# Editing a nanobody against an archaeal aspartic protease

The target is a clan AA aspartic protease, possibly a single domain of it, from a Candidatus Bathyarchaeota archaeon. The site spans strands and loops bearing hydrophobic, polar and charged side chains.

Target sequence: MVVRVKILVETDKGKNIESSAILNSGYESDVCEIALPRKVAKKIGILLKKGVMENYGTAGPSIRVKRIPNAVRVYLVTEDRKVGPVTADAIILGSDEILLNDKLIDEFGVVLEKVGEGLWRFKDDPVSTIRKSVKAQKW

Starting nanobody: EVQLVESGGGLVQPGGSLRLSCVGSGRTFRDYNVGWYRQAPGQEPEFLARITFYGKTDYADSVKGRFTISRDLAKSTVYLQMDYLKPEDTAVYYCNAATFRGTTEAWGQGTQVTVSS

A model of the two together, with the target as the first chain:
């Protein structure tokens, strides 16, 4: 099990989408970054031709990834809060779920408690408050 | 930190099959891209296959169609299924795990695969 939260992703052109997203602390970058399935990018109108190709070092040969700077505004949405917006770069991966990187997790003030049990909290939650993952939404 | 242990190597006849395993750390292992390399004596390491943390697979041309990478996240294990083995596949096989941007990386100790009559 992993930590999933509900998010709202919007573009400057007024298109948006609500979805679950995986909070992946091993998804590292120097900026706030969101990994989008191709279907999501199409649905909210992200212009891939405005992106830059980057080589990401990893296991095996470097991966070439299209990154679109400042592509979206992201909100983390719970029953009691709407946190954000946070402006983020978008990258297009072959994933079927939306993923948030380490910097975006930090910017939302999220603390991952028991990732294997899907448990998390906001940094400013009372210590006794534990939040649970939402159901996965795949694309 | 992730630690990796390969197993499943051995001696096999040409045309045979082997399945290698790479076992790693639990939940942390799920965040890694995992690749397989091989190295024969006196040769440069050769990339074979990778599975990303989001499930995408990539193969070197030399093994495409014969080797298949897969994973079982519940067991923190990545597999390399090797079919139609040839003497040229004889090497030490290594798994490698790295985070998406490569800021954390680990290698296994290697497992010997020998393909001969």
């Amino acid at each position: 099990m992993v930590v999933r939260v509900k998010i709202l992703v919007e573009t400057d052109k007024g298109k948006n989408i609500e979805s679950s997203a995986i909070l992946n602390s091993g998804y590292e970058s120097d900026v706030c970054e969101i990994a989008l399935p191709r279907k999501v990018a199409k649905k909210i109108g992200i212009l891939l031709k405005k992106g830059v190709m980057e080589n990401y070092g990893t296991a095996g040969p470097s991966i070439r990834v299209k990154r679109i700077p400042n592509a979206v505004r992201v909100y983390l949405v719970t029953e009691d809060r709407k946190v954000g917006p946070v402006t983020a770069d978008a990258i297009i991966l072959g994933s079927d779920e939306i993923l948030l990187n380490d910097k975006l997790i930090d910017e939302f003030g999220v603390v991952l408690e028991k990732v294997g049990e899907g448990l998390w909290r906001f940094k400013d939650d009372p210590v006794s408050t534990i939040r649970k993952s939402v159901k996965a939404q795949k694309w | 930190e992730v630690q990796l242990v390969e197993s499943g190597g051995g001696l096999v006849q040409p045309g045979g099959s082997l399945r290698l395993s790479c076992v790693g750390s639990g939940r942390t292992f799920r965040d890694y891209n995992v690749g397989w390399y091989r190295q024969a004596p006196g040769q440069e390491p050769e990339f074979l296959a990778r599975i990303t943390f989001y499930g995408k697979t990539d193969y070197a041309d030399s093994v495409k169609g014969r080797f298949t990478i897969s994973r079982d996240l519940a067991k923190s294990t990545v597999y390399l299924q090797m079919d139609y083995l040839k003497p040229e596949d004889t090497a030490v096989y290594y798994c490698n795990a790295a985070t998406f941007r490569g800021t954390t990386e680990a290698w296994g100790q290697g497992t010997q695969v020998t393909v001969s009559s």

All structures and outcomes here are computed rather than measured, so real binding may differ. Nanobody numbering is sequential, and CDR1 to CDR3 are its binding loops. Each mutant is made from, and compared with, the incumbent: the best design so far.

## 1. Tyr54→Asp/Arg101→Glu

Q: The starting nanobody has no reliable placement on the target, so its contacts are unknown. Does Tyr54→Asp/Arg101→Glu, in CDR2 and CDR3, raise, lower or preserve predicted binding?

A: It lowers it. With two new acids, the placement remains too uncertain to show why.

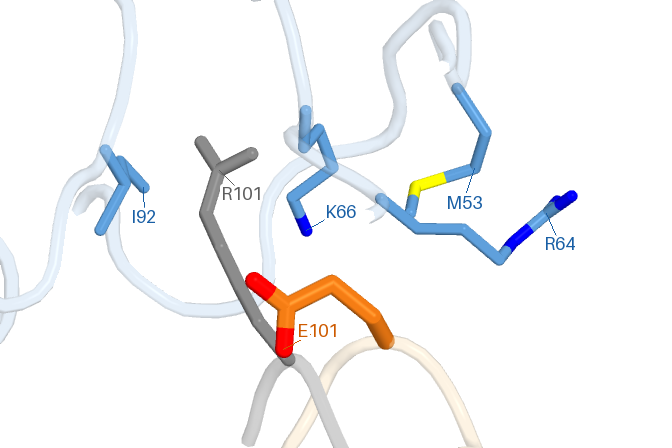
Arg101→Glu (old side chain gray, new orange) with target Met53, Arg64, Lys66 and Ile92 (blue), the old binder overlaid on the new pose. Each close-up shows one of several predicted models, with close polar atoms joined by dashes; the text goes by what most predictions agree on, which may be fewer bonds.

## 2. Thr99→Ser/Phe100→Gln

Q: After Thr99→Ser/Phe100→Gln in CDR3, how well is the nanobody expected to bind?

A: Probably less well than before. The loop loses a methyl group and an aromatic ring, but no dependable contacts explain the drop.

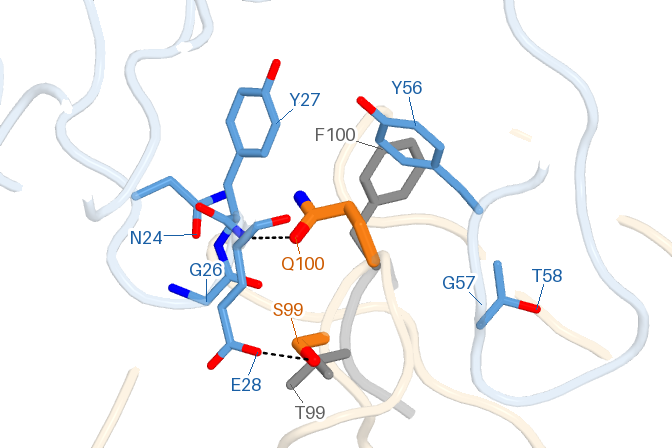
Thr99→Ser/Phe100→Gln with target Tyr27, Glu28, Tyr56 and Thr58.

## 3. Gly35→Ser/Thr52→Asp

Q: Does Gly35→Ser/Thr52→Asp, adding a hydroxyl to CDR1 and an acid to CDR2, make a weaker predicted binder?

A: Yes, weaker. The binding geometry is still unresolved, as is the cause.

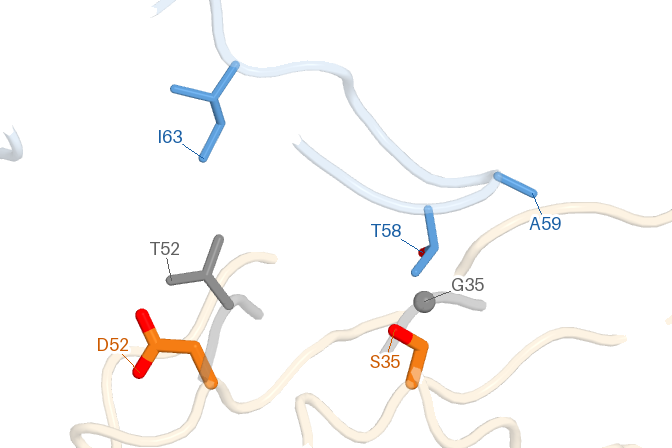
Gly35→Ser/Thr52→Asp with target Thr58, Ala59 and Ile63.

## 4. Arg101→Leu

Q: Could you tell me whether Arg101→Leu, in CDR3, improves affinity?

A: No, predicted affinity drops. Arginine's charge or reach may be useful, though neither design offers trustworthy contacts.

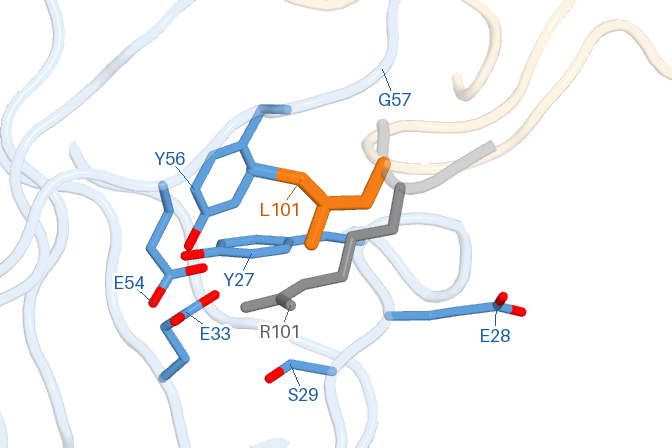
Arg101→Leu with target Ser29, Glu33, Glu54 and Tyr56.

## 5. Tyr54→Ala

Q: Might the CDR2 mutant Tyr54→Ala bind more poorly?

A: Yes, poorer binding is expected. The large side chain seems to contribute, but its partners cannot be assigned.

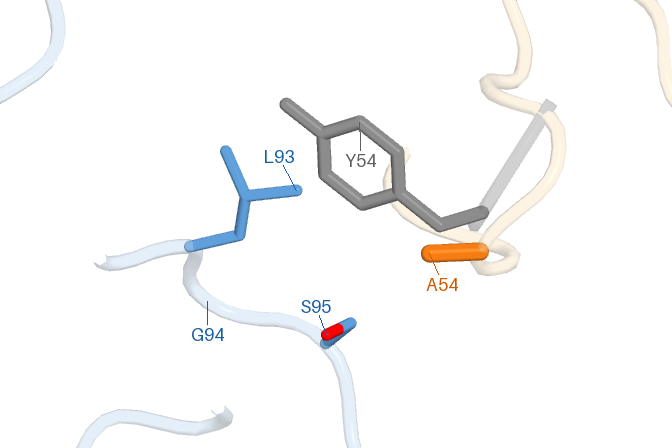
Tyr54→Ala with target Leu93, Gly94 and Ser95.

## 6. Phe53→Tyr/Asn96→Leu

Q: Does Phe53→Tyr/Asn96→Leu, making CDR2 more polar and CDR3 less so, raise, lower or preserve predicted binding?

A: It lowers it. No settled arrangement emerges, and neither edit can be singled out.

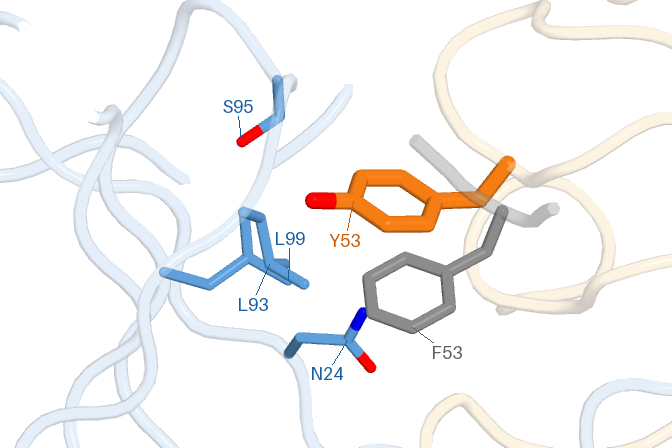
Phe53→Tyr with target Asn24, Leu93, Ser95 and Leu99.

## 7. Asp31→Ser/Ala98→His

Q: The incumbent is still the starting design, its contacts unknown. After Asp31→Ser/Ala98→His, in CDR1 and CDR3, how well is it expected to bind?

A: Probably better than before, and both edits are kept. The nanobody now takes a definite position. Its Ser31 hydrogen-bonds to target Asn24 and rests against Gly26, while its His98 meets target Thr58 and Ala59. A small neutral hydroxyl and a space-filling ring may suit these loops, though their contributions cannot be separated.

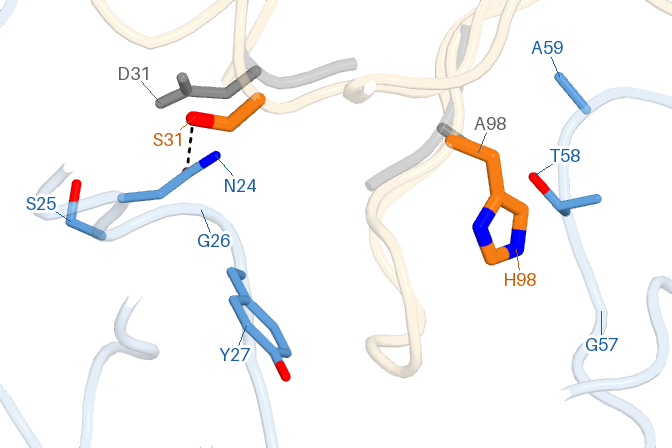
Asp31→Ser/Ala98→His with target Asn24, Gly26, Thr58 and Ala59.

## 8. Val34→Phe/Phe100→Val

Q: CDR1's Val34 grazes target Ala59, and CDR3's Phe100 nestles among target Tyr27, Tyr56, Ile63 and Ile91. Does Val34→Phe/Phe100→Val make a weaker predicted binder?

A: Yes, weaker. The placement becomes uncertain again. Valine may underfill that hydrophobic patch, or the new ring may crowd CDR1.

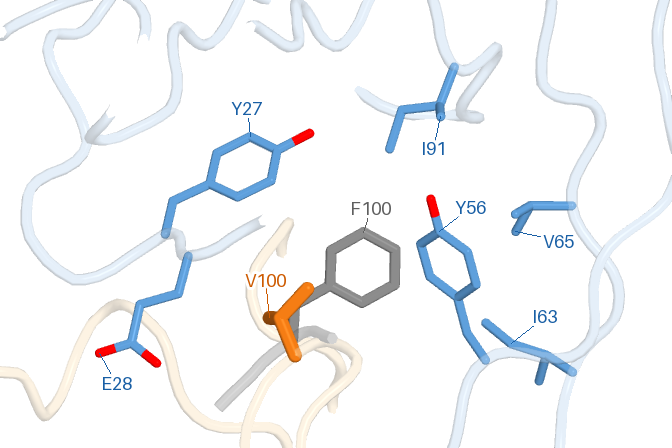
Phe100→Val with target Tyr27, Tyr56, Ile63 and Ile91.

## 9. Phe100→Tyr

Q: Does Phe100→Tyr, at the same patch of target tyrosines and isoleucines, improve affinity?

A: No, predicted affinity drops sharply. One added hydroxyl costs the nanobody its defined position, perhaps because the patch has no room or hydrogen-bond partner for it.

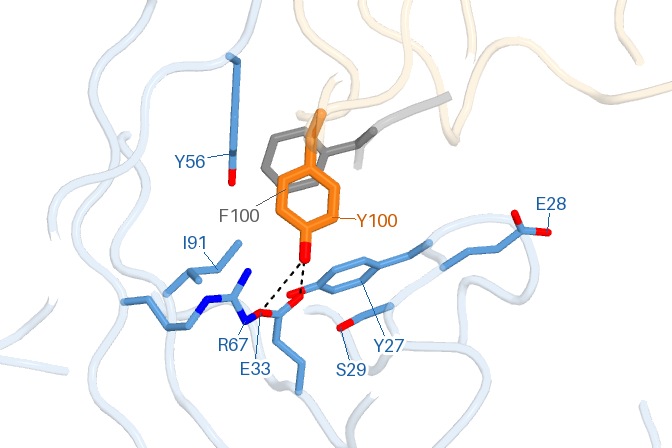
Phe100→Tyr with target Tyr27, Tyr56 and Ile91.

## 10. Arg30→Ala

Q: CDR1's Arg30 lies against target Val2. Might the Arg30→Ala mutant bind more poorly?

A: No; it is predicted to bind better and becomes the incumbent. Ala30 only brushes target Asn24, but neighboring Ser31 gains a hydrogen bond to the backbone of target Gly26. Removing a long, charged side chain may let CDR1 settle closer.

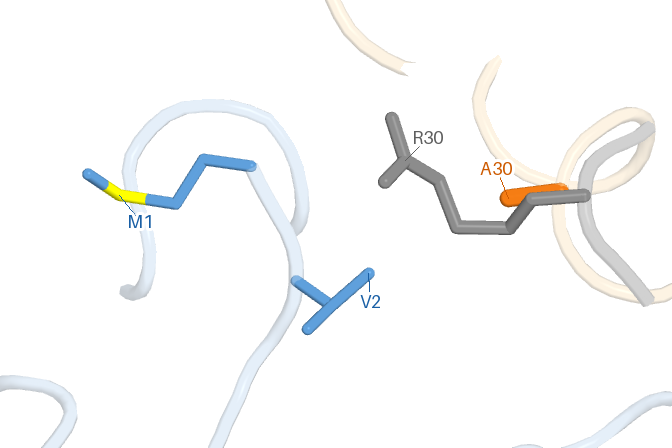
Arg30→Ala with target Met1 and Val2.

## 11. Arg50→His/Phe100→Arg

Q: CDR2's Arg50 hydrogen-bonds to the target backbone at Ala59 and Pro61 and leans on Ala59 and Ile63, while CDR3's Phe100 occupies the hydrophobic patch. Does Arg50→His/Phe100→Arg raise, lower or preserve predicted binding?

A: It lowers it greatly, leaving no reliable placement. Histidine may be too short for those bonds, and burying arginine's charge in the patch would likely be costly.

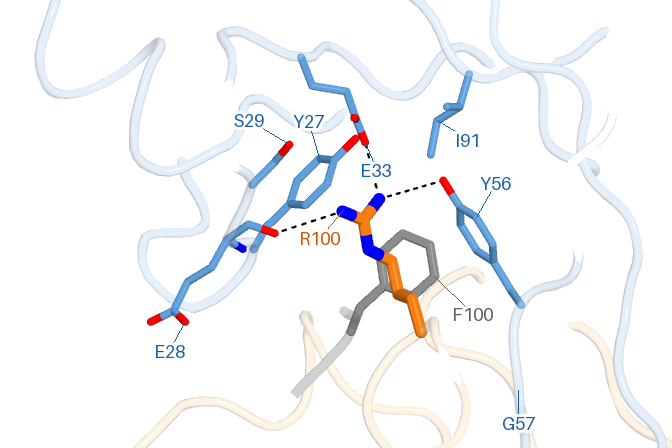
Phe100→Arg with target Tyr27, Glu33, Tyr56 and Ile91.

## 12. Asn96→Leu

Q: CDR3's Asn96 just reaches target Ala59. After Asn96→Leu, how well is the nanobody expected to bind?

A: Probably less well than before. Leucine sits against target Ala59, and binder Arg50 trades target Ile63 for Gly60. Binder Tyr37 loses its hydrogen bond to the Gly60 backbone, which may outweigh the added packing.

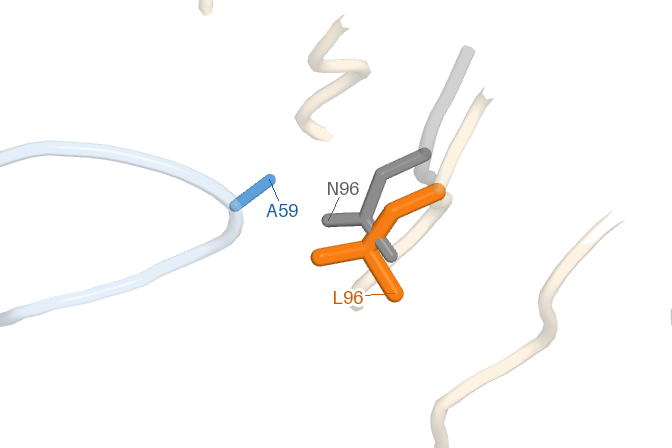
Asn96→Leu with target Ala59.

## 13. Arg27→Ser/Phe100→Val

Q: CDR1's Arg27 has no consistent target partner, whereas CDR3's Phe100 has the hydrophobic patch. Does Arg27→Ser/Phe100→Val make a weaker predicted binder?

A: Yes, much weaker, with no clear binding geometry. Both mutants carrying Val100 fare worse, which points to the lost ring, although neither isolates it.

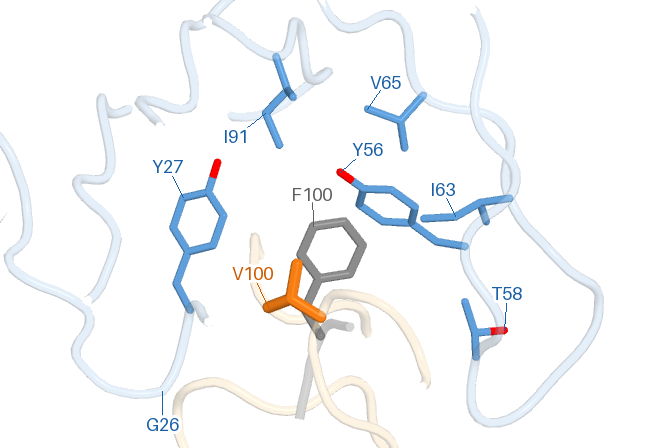
Phe100→Val with target Tyr27, Tyr56, Ile63, Val65 and Ile91.

## 14. Arg101→Asn/Gly102→Ala

Q: In CDR3, Arg101 forms a salt bridge with target Glu33, hydrogen-bonds to Ser29 and lies against Tyr56. Binder Gly102 skims target Glu28. Could you say whether Arg101→Asn/Gly102→Ala improves affinity?

A: No, predicted affinity falls steeply, and the contacts become unclear. Short, neutral asparagine cannot replace the salt bridge, an explanation that also fits Arg101→Leu, though alanine may contribute.

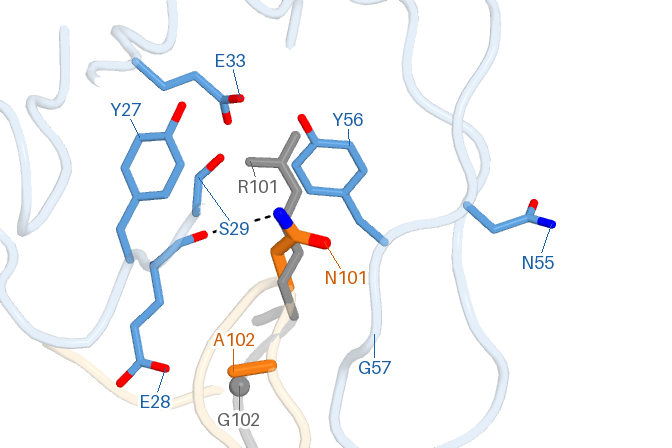
Arg101→Asn/Gly102→Ala with target Glu28, Ser29, Glu33 and Tyr56.

## 15. Arg50→Leu

Q: Binder Arg50 holds the target backbone at Ala59 and Pro61. Might the Arg50→Leu mutant bind more poorly?

A: Yes, far poorer binding is expected, and the placement becomes unreliable. Leucine's side chain cannot donate hydrogen bonds, suggesting that hydrophobic contact alone is insufficient here.

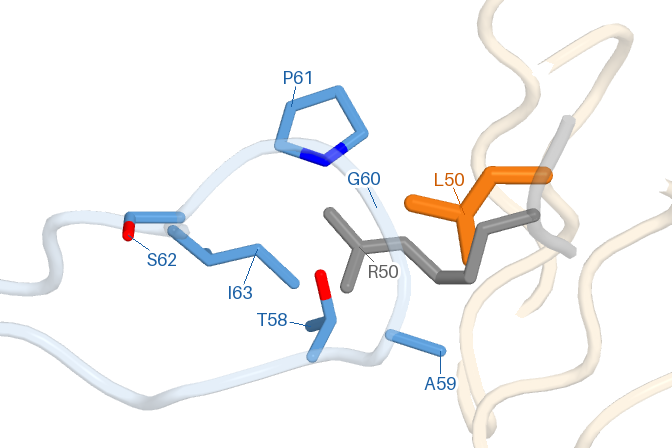
Arg50→Leu with target Ala59, Gly60, Pro61 and Ile63.

## 16. Gly35→Asp/Gly102→Val

Q: CDR1's Gly35 lightly touches target Ala59, and CDR3's Gly102 grazes target Glu28. Does Gly35→Asp/Gly102→Val raise, lower or preserve predicted binding?

A: It raises it greatly, and both edits are kept. Asp35 has no lasting target contact, and Val102 only brushes target Tyr56, Gly57 and Thr58. In the framework, however, Tyr37 gains packing against target Ala59 and Gly60, and Trp107 against Ala59. Binder Asn33, Arg50 and His98 lose packing against target Thr58, Ile63 and Ala59, respectively. Replacing flexible glycines may reseat the nanobody, but the new side chains' own contacts explain little, and neither edit can take sole credit.

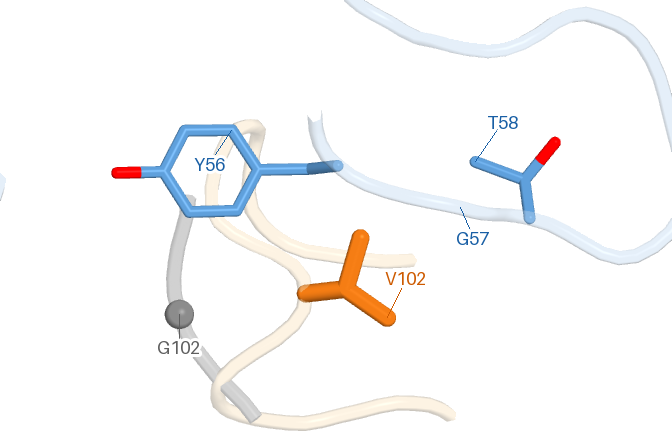
Gly102→Val with target Tyr56, Gly57 and Thr58, the old binder overlaid on the new pose.

## What this target wants

The best design carries Arg30→Ala/Asp31→Ser/Gly35→Asp/Ala98→His/Gly102→Val. It has a confidently modelled interface and is predicted to bind far better than the start.

Final sequence: EVQLVESGGGLVQPGGSLRLSCVGSGRTFASYNVDWYRQAPGQEPEFLARITFYGKTDYADSVKGRFTISRDLAKSTVYLQMDYLKPEDTAVYYCNAHTFRVTTEAWGQGTQVTVSS

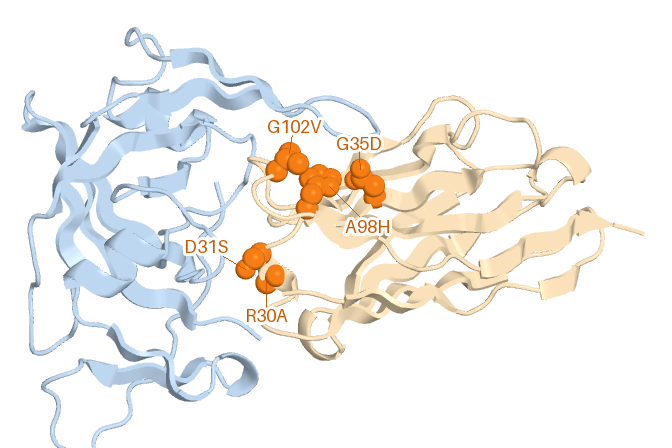
The final complex, with the target pale blue, the binder pale orange and side chains changed from the start as orange spheres.

The predictions favor three anchors on the binder. Position 100 wants a nonpolar aromatic ring, which in the final design meets target Tyr27, Val65 and Ile91. Position 101 wants arginine, which pairs with target Glu33 and Glu54 and hydrogen-bonds to Tyr56, despite the target's nearby Arg67. Position 50 wants arginine's long hydrogen-bonding reach, here to target Thr58 and the Pro61 backbone.

Around these, the predictions favor small residues at binder positions 30 and 31, which hydrogen-bond to target Asn24 and Gly26, along with His98 against target Thr58 and the Asp35 and Val102 pair. Aromatics complete the interface: binder Phe53 and Tyr54 cover target Leu93 and Leu99, while framework Tyr37, Phe47 and Trp107 cradle the target loop from Ala59 to Pro61.

The predictions argue against making binder position 100 smaller or more polar, replacing either anchoring arginine, trimming Tyr54 to alanine, or adding packing at position 96 at the expense of Tyr37's hydrogen bond.